The target is a MerR regulatory family protein from Bacillota.

Target sequence: MYTIGQVARFLGVSRDTLKFYEEKGLVKPVQDKENGYRRYSLFDIDDVLTVNFYREIDVEIKQIQKLKNHGNLEEIESLLDKQEKK

Starting minibinder: SKIKAMKAYVRARKKAKNVDEAKEIYADLFRDIAKENGLSDSAIEANMERYEDLIEEAEEAGDEDAVFTILDIGVHGANQGVYLPGLDEEDDQ

In silico complex, binder last:
């Protein structure tokens, strides 16, 4: 499990970016019951990286929000094909 | 391009018959992307060793979903120019 600071440093993103993703429901880290700090699992890190990738290829936040668990392999491939055609 | 690299990964993952094939796909793609991004061979192997340590830990726990998650992190990270630091520094407690 990782802190928001560790994840921000690892990914080269701001803490504000990570908080924005949480606010949009794109990543859902658990809060530590003892200190209230966010705890990121490997699954949460994968989610952040996936969201970063989608945004980099111009997928809108609203479209990302519609993907259950950020898409299965078929959904990801379809989206990649669509964005490549633009 | 990043789209092209991810499409290659996704298509290969759909064809992989087992975890070992998925790991080979990840390893080949990670090396190609990292080399294109300018990492030395020694830095590439050091990073792959860190991912392999995480994969082994997940395999020992019988957590196949965690293995695939680690592979995803590796490919996405390489595509975005981010690589595992001493990831385990504060997680060994």
């Amino acid at each position: 499990m990782y802190t928001i600071g560790q994840v921000a440093r690892f990914l080269g993103v701001s803490r504000d970016t990570l908080k924005f993703y949480e606010e949009k429901g794109l990543v859902k880290p658990v809060q530590d019951k003892e200190n209230g700090y966010r705890r990121y699992s490997l699954f949460d890190i994968d989610d952040v990286l996936t969201v970063n990738f989608y945004r980099e290829i111009d997928v809108e936040i609203k479209q990302i929000q519609k993907l259950k668990n950020h898409g299965n392999l078929e959904e990801i491939e379809s989206l990649l094909d669509k964005q490549e055609k633009k | 391009s990043k789209i092209k690299a991810m499409k290659a990964y996704v298509r290969a993952r759909k064809k992989a018959k087992n975890v070992d094939e998925a790991k080979e796909i990840y390893a080949d793609l990670f090396r190609d992307i990292a080399k294109e991004n300018g990492l030395s061979d020694s830095a590439i192997e050091a990073n792959m060793e860190r991912y392999e340590d995480l994969i082994e830990e997940a395999e020992e726990a019988g957590d196949e979903d965690a293995v695939f998650t680690i592979l995803d992190i590796g490919v996405h990270g390489a595509n975005q120019g981010v690589y595992l630091p001493g990831l385990d520094e504060e997680d060994d407690q």

Nothing here was measured: all structures and effects on binding are computed predictions.

## Mutant 1: Gln80 and Tyr83

Changing binder Gln80 to Gly and Tyr83 to Val is predicted to be deleterious. Gln80, in helix 4, hydrogen-bonds to the backbone of target Leu49, which a glycine has no side chain to reach. Loop residue 83 also loses a light contact with target Phe10. The hydrogen bond looks like the bigger loss, but neither change is tested alone.

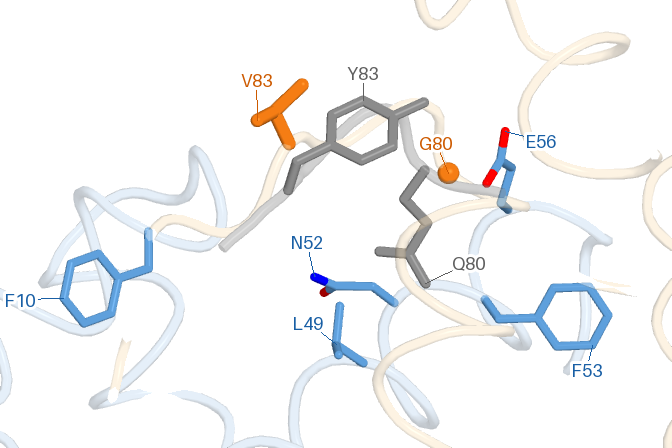
Gln80 to Gly and Tyr83 to Val, with old side chains gray, new ones orange, and target residues, including Phe10 and Leu49, blue. The close-ups each come from a single predicted structure, whose polar contacts are dashed; the text goes by what most predictions agree on, which may be fewer bonds.

## Mutant 2: Arg11

Back on the starting design, Arg11 to Tyr leaves predicted binding unchanged. In helix 1, a salt bridge to target Glu77 becomes a glancing contact. That bridge seems dispensable, perhaps because binder Lys14 also pairs with Glu77.

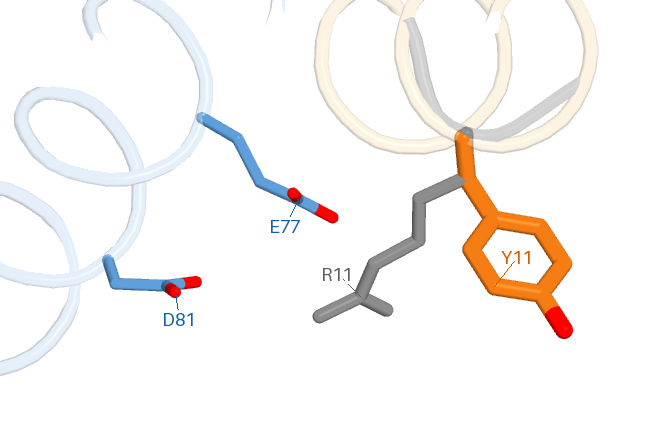
Arg11 to Tyr beside target Glu77 and Asp81.

## Mutant 3: Tyr9

With Tyr9 to Trp in helix 1, predicted affinity increases. Tyrosine has no consistent target contact, whereas the larger indole reaches target Leu73. Covering that hydrophobic side chain plausibly explains the gain, though contacts also shift elsewhere. This becomes the best design so far.

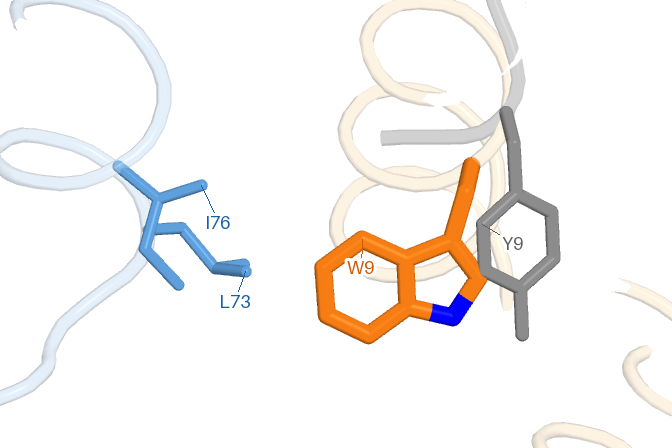
Tyr9 to Trp beside target Leu73 and Ile76.

## Mutant 4: Glu90

Glu90 to Leu, in the binder's C-terminal loop, is predicted to be neutral. Leucine rests against target Gln6, where glutamate had no lasting partner. A polar glutamine probably offers little reward for a greasy side chain.

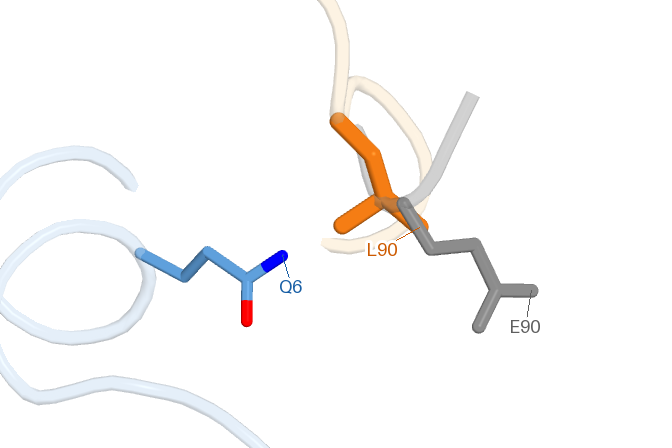
Glu90 to Leu beside target Gln6.

## Mutant 5: Ile3 and Val82

Combining Ile3 to Ser with Val82 to Trp sharply reduces predicted binding. Ile3, in helix 1, nestles among target Ile57, Leu80, Gln83 and Glu84, a patch that small, polar serine only skims. In the loop, Trp82 keeps target Leu11 but trades Phe10 for Ile45. Binder Trp9 also loses target Leu73. Lost hydrophobic packing is a likely cause, although tryptophan's bulk may contribute.

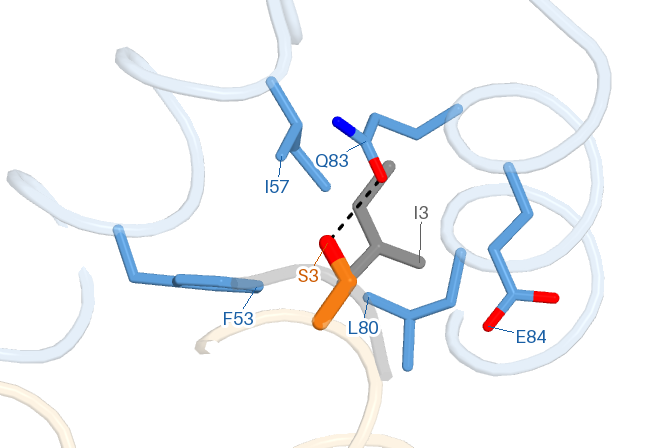
Ile3 to Ser among target Ile57, Leu80, Gln83 and Glu84.

## Mutant 6: Leu87

Leu87 to Ala ranks about level with the best design so far. Shortening this loop residue removes its contacts with target Tyr2 and Phe10, so they apparently add little.

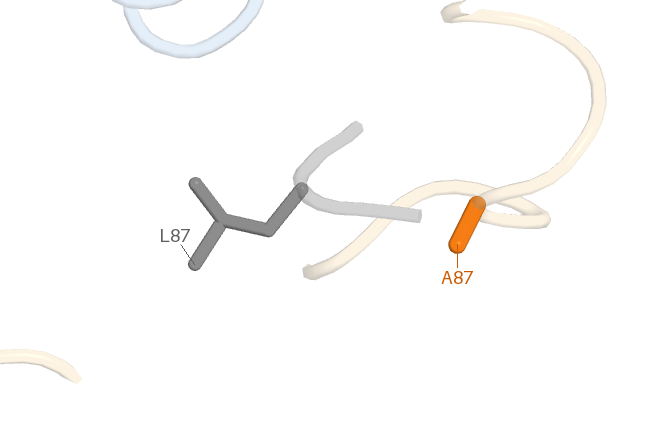
Leu87 to Ala, with the old binder overlaid on the new pose and no target residue near enough to draw.

## Mutant 7: Ala43

Predicted binding is unchanged by Ala43 to Glu. Neither side chain engages the target from this spot in helix 3, which probably explains why the charge is tolerated.

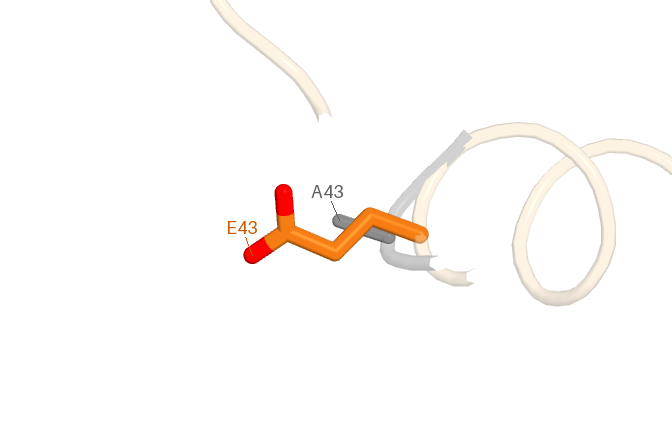
Ala43 to Glu, with no target residue near enough to draw.

## Mutant 8: Lys2 and Leu87

Lys2 to Leu plus Leu87 to Met is predicted to be neutral. At the start of helix 1, Leu2 gives up a salt bridge to target Glu56 but lies against Phe53, Glu56 and Ile57, possibly an even trade. Met87 lets go of target Tyr2 and Phe10, as alanine did.

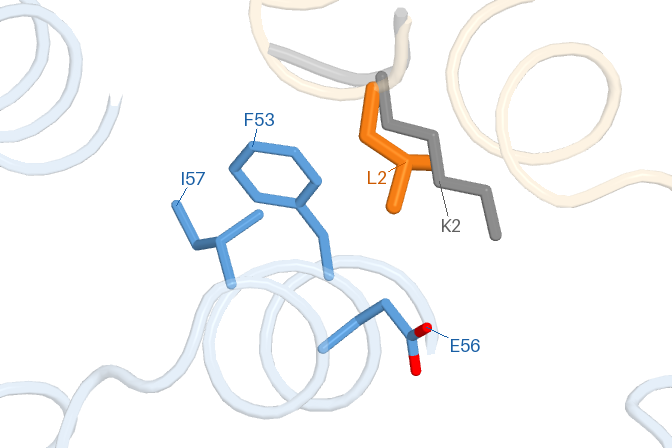
Lys2 to Leu beside target Phe53, Glu56 and Ile57.

## Mutant 9: Met6

Met6 to Glu, in helix 1, leaves predicted affinity about the same. Both side chains contact target Phe53 and Leu80. You might expect a penalty for charge beside these hydrophobic residues; a new hydrogen bond from binder His76 to target Asp46 may offset it.

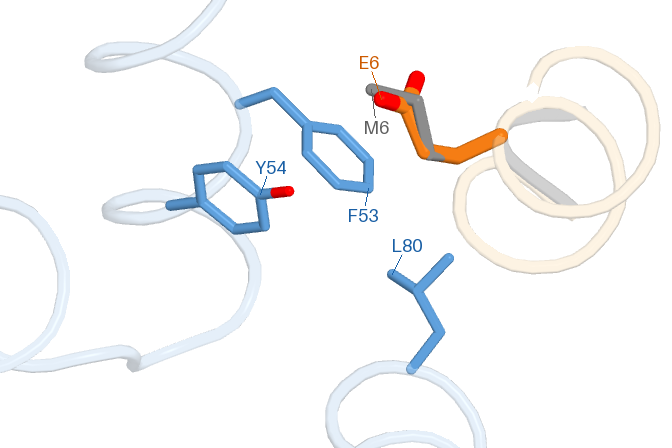
Met6 to Glu beside target Phe53, Tyr54 and Leu80.

## Mutant 10: Met6 and Leu84

Together, Met6 to Val and Leu84 to Tyr are predicted to be neutral. Valine still reaches target Phe53 and Leu80, again suggesting that position 6 is permissive. In the loop, Tyr84 only brushes target Phe10, which leucine sat firmly against.

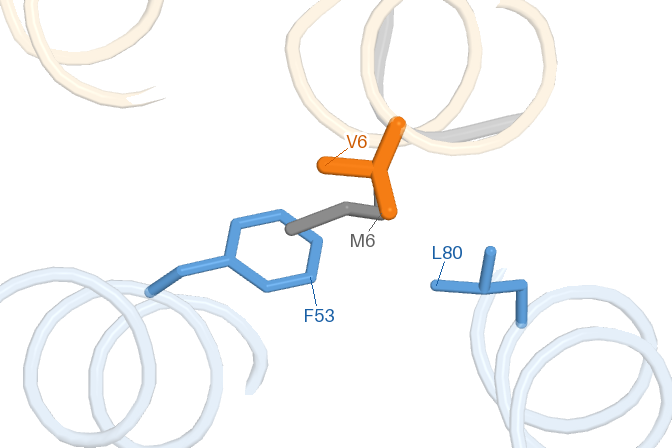
Met6 to Val beside target Phe53 and Leu80.

## Mutant 11: Arg13 and Ala66

Arg13 to Lys with Ala66 to Leu is predicted to be beneficial. Position 13, in helix 1, contacts target Leu73 either way. In helix 4, Ala66 hardly reaches target Phe43, while leucine covers both Leu42 and Phe43. That added hydrophobic contact is the likelier explanation, though it is not isolated. Both changes join Trp9 in the best design so far.

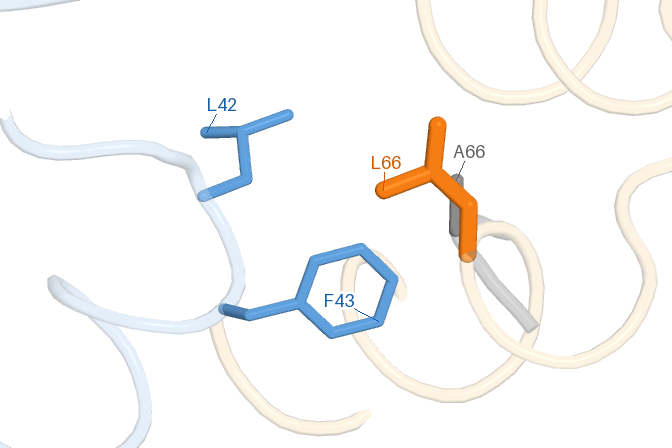
Ala66 to Leu beside target Leu42 and Phe43.

## Mutant 12: Leu66 and Asp72

With Leu66 to Val and Asp72 to Leu, both in helix 4, predicted affinity decreases steeply. The shorter valine keeps target Phe43 but loses Leu42. Leu72 replaces a like-charge pairing with target Asp46, which sounds helpful, but may leave that carboxylate poorly solvated. Binder Trp9 also loses target Leu73. Either change could be responsible.

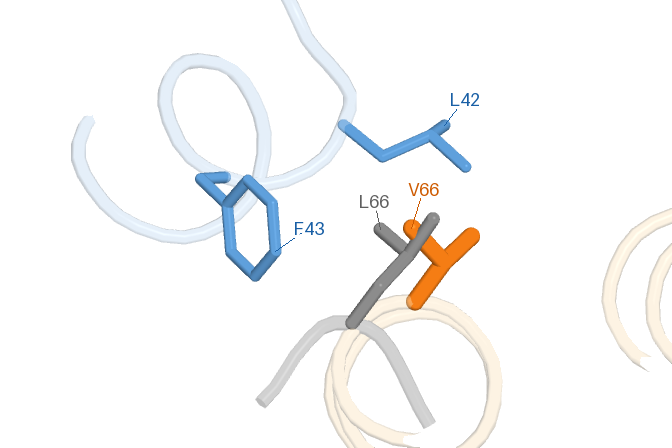
Leu66 to Val beside target Leu42 and Phe43.

## Mutant 13: Ile70 and Leu87

Ile70 to Thr together with Leu87 to Pro improves predicted binding. In helix 4, Thr70 retains only a trace of isoleucine's contact with target Leu42, and Pro87 releases target Tyr2 and Phe10. Binder Ile73 regains target Ile45, but the contacts don't really explain the improvement. Both changes are carried forward.

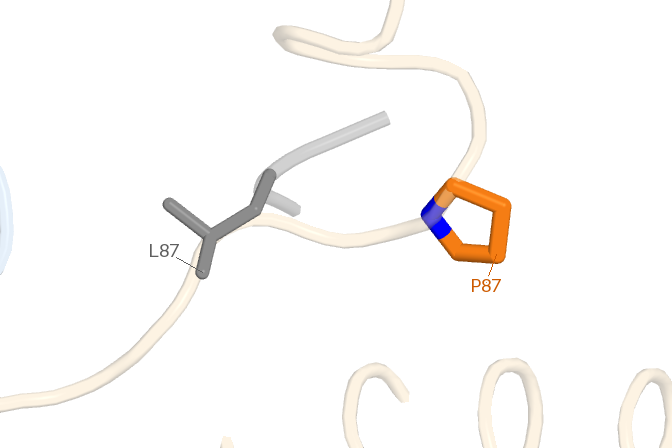
Leu87 to Pro, with the old binder overlaid on the new pose and no target residue within drawing range.

## Mutant 14: Ile3 and Leu66

Ile3 to Arg plus Leu66 to Val ranks far worse than the best design so far. Arg3 keeps target Ile57 and Gln83 but loses Leu80 and Glu84, while Val66 again falls short of target Leu42. Both changes thin out hydrophobic packing, a plausible cause, but their shares can't be separated.

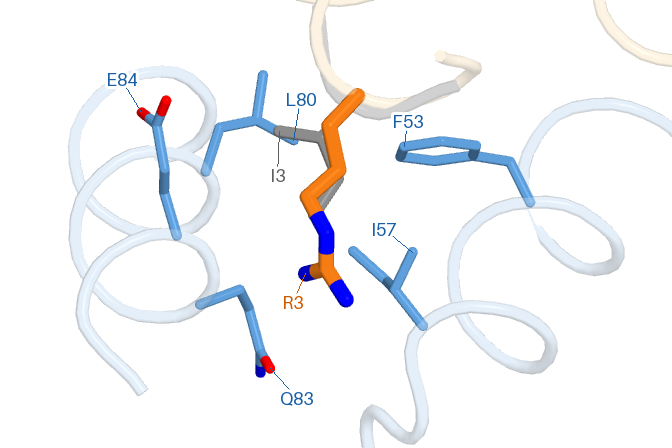
Ile3 to Arg among target Ile57, Leu80, Gln83 and Glu84.

## Mutant 15: Thr69

Thr69 to Val, in helix 4, is predicted to be neutral. The similarly shaped valine keeps target Phe43 and Asp46 and adds Leu42. Shape may matter more here than the hydroxyl does.

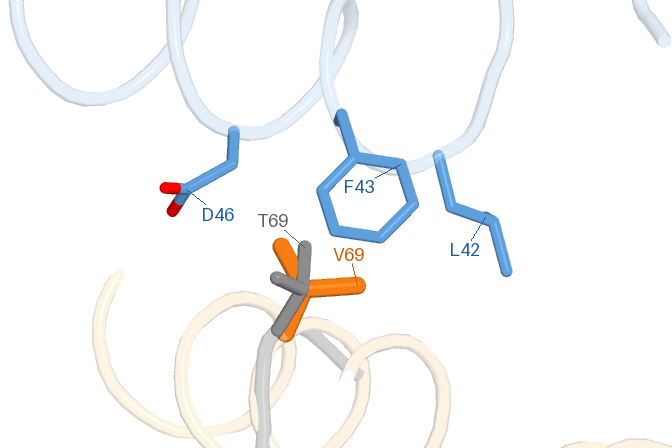
Thr69 to Val beside target Leu42, Phe43 and Asp46.

## Mutant 16: Lys2

On its own, Lys2 to Leu leaves predicted binding unchanged. The salt bridge to target Glu56 again gives way to added contact with Phe53 and Ile57, supporting the idea of an even trade.

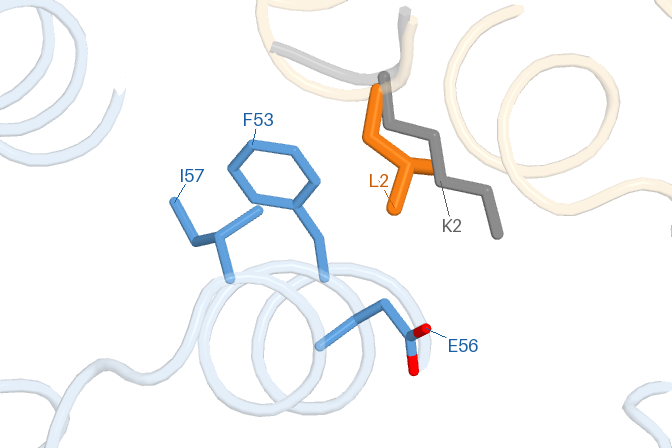
Lys2 to Leu near target Phe53, Glu56 and Ile57.

## Mutant 17: Leu84 and Glu90

The loop changes Leu84 to Glu and Glu90 to Leu reduce predicted binding. Leu84 lies against target Phe10 and Ile45, whereas glutamate merely grazes Phe10. Leu90 meets target Gln6, as it did when neutral alone in an earlier design, so suspicion falls on Glu84. Since Tyr84 loosened the Phe10 contact without evident cost, the trouble may be the charge or the loss of Ile45.

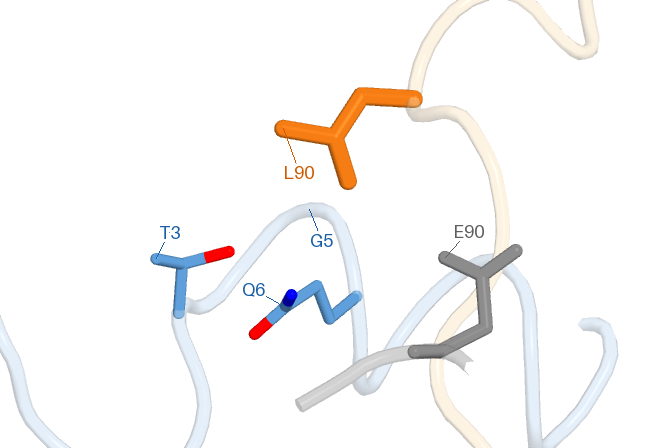
Glu90 to Leu near target Thr3, Gly5 and Gln6, with the old binder overlaid on the new pose.

## The resulting design

The overall best is mutant 13, which carries Tyr9 to Trp, Arg13 to Lys, Ala66 to Leu, Ile70 to Thr and Leu87 to Pro. Its predicted binding is greatly improved over the start, and its interface is modelled with confidence.

Final sequence: SKIKAMKAWVRAKKKAKNVDEAKEIYADLFRDIAKENGLSDSAIEANMERYEDLIEEAEEAGDEDLVFTTLDIGVHGANQGVYLPGPDEEDDQ

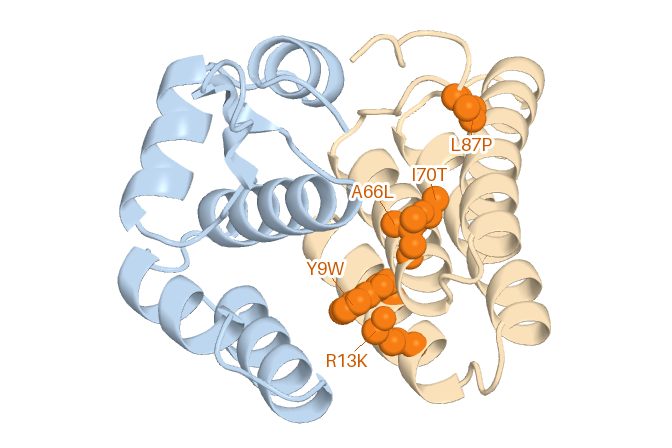
The final complex, with the target pale blue, the binder pale orange and side chains that differ from the start as orange spheres.

## What the target wants

The predictions favor hydrophobic side chains large enough to cover the target's nonpolar patches. On binder helix 1, that means Ile3 against target Ile57 and Leu80, and Trp9 against Leu73, the only gain traced to a single change. Alongside them, binder Lys7 and Lys14 pair with the target's acidic Asp81, Glu84 and Glu77.

On helix 4, the favored design has Leu66 over target Leu42 and Phe43, and Gln80 hydrogen-bonding to the target's Leu49 backbone. Binder Ile73, never varied, spans target Leu42, Ile45 and Leu49. In the loop, nonpolar Val82, Leu84 and Pro85 cover target Phe10 and Leu11.

Binder positions 2, 6, 11, 43, 69 and 90 tolerate the alternatives tried, and position 87 needs no target contact. The predictions argue against polar or charged residues at 3, valine at 66, glycine at 80 and glutamate at 84. Each warning comes from paired changes, so treat the accompanying Leu72, Trp82 and Val83 with caution too.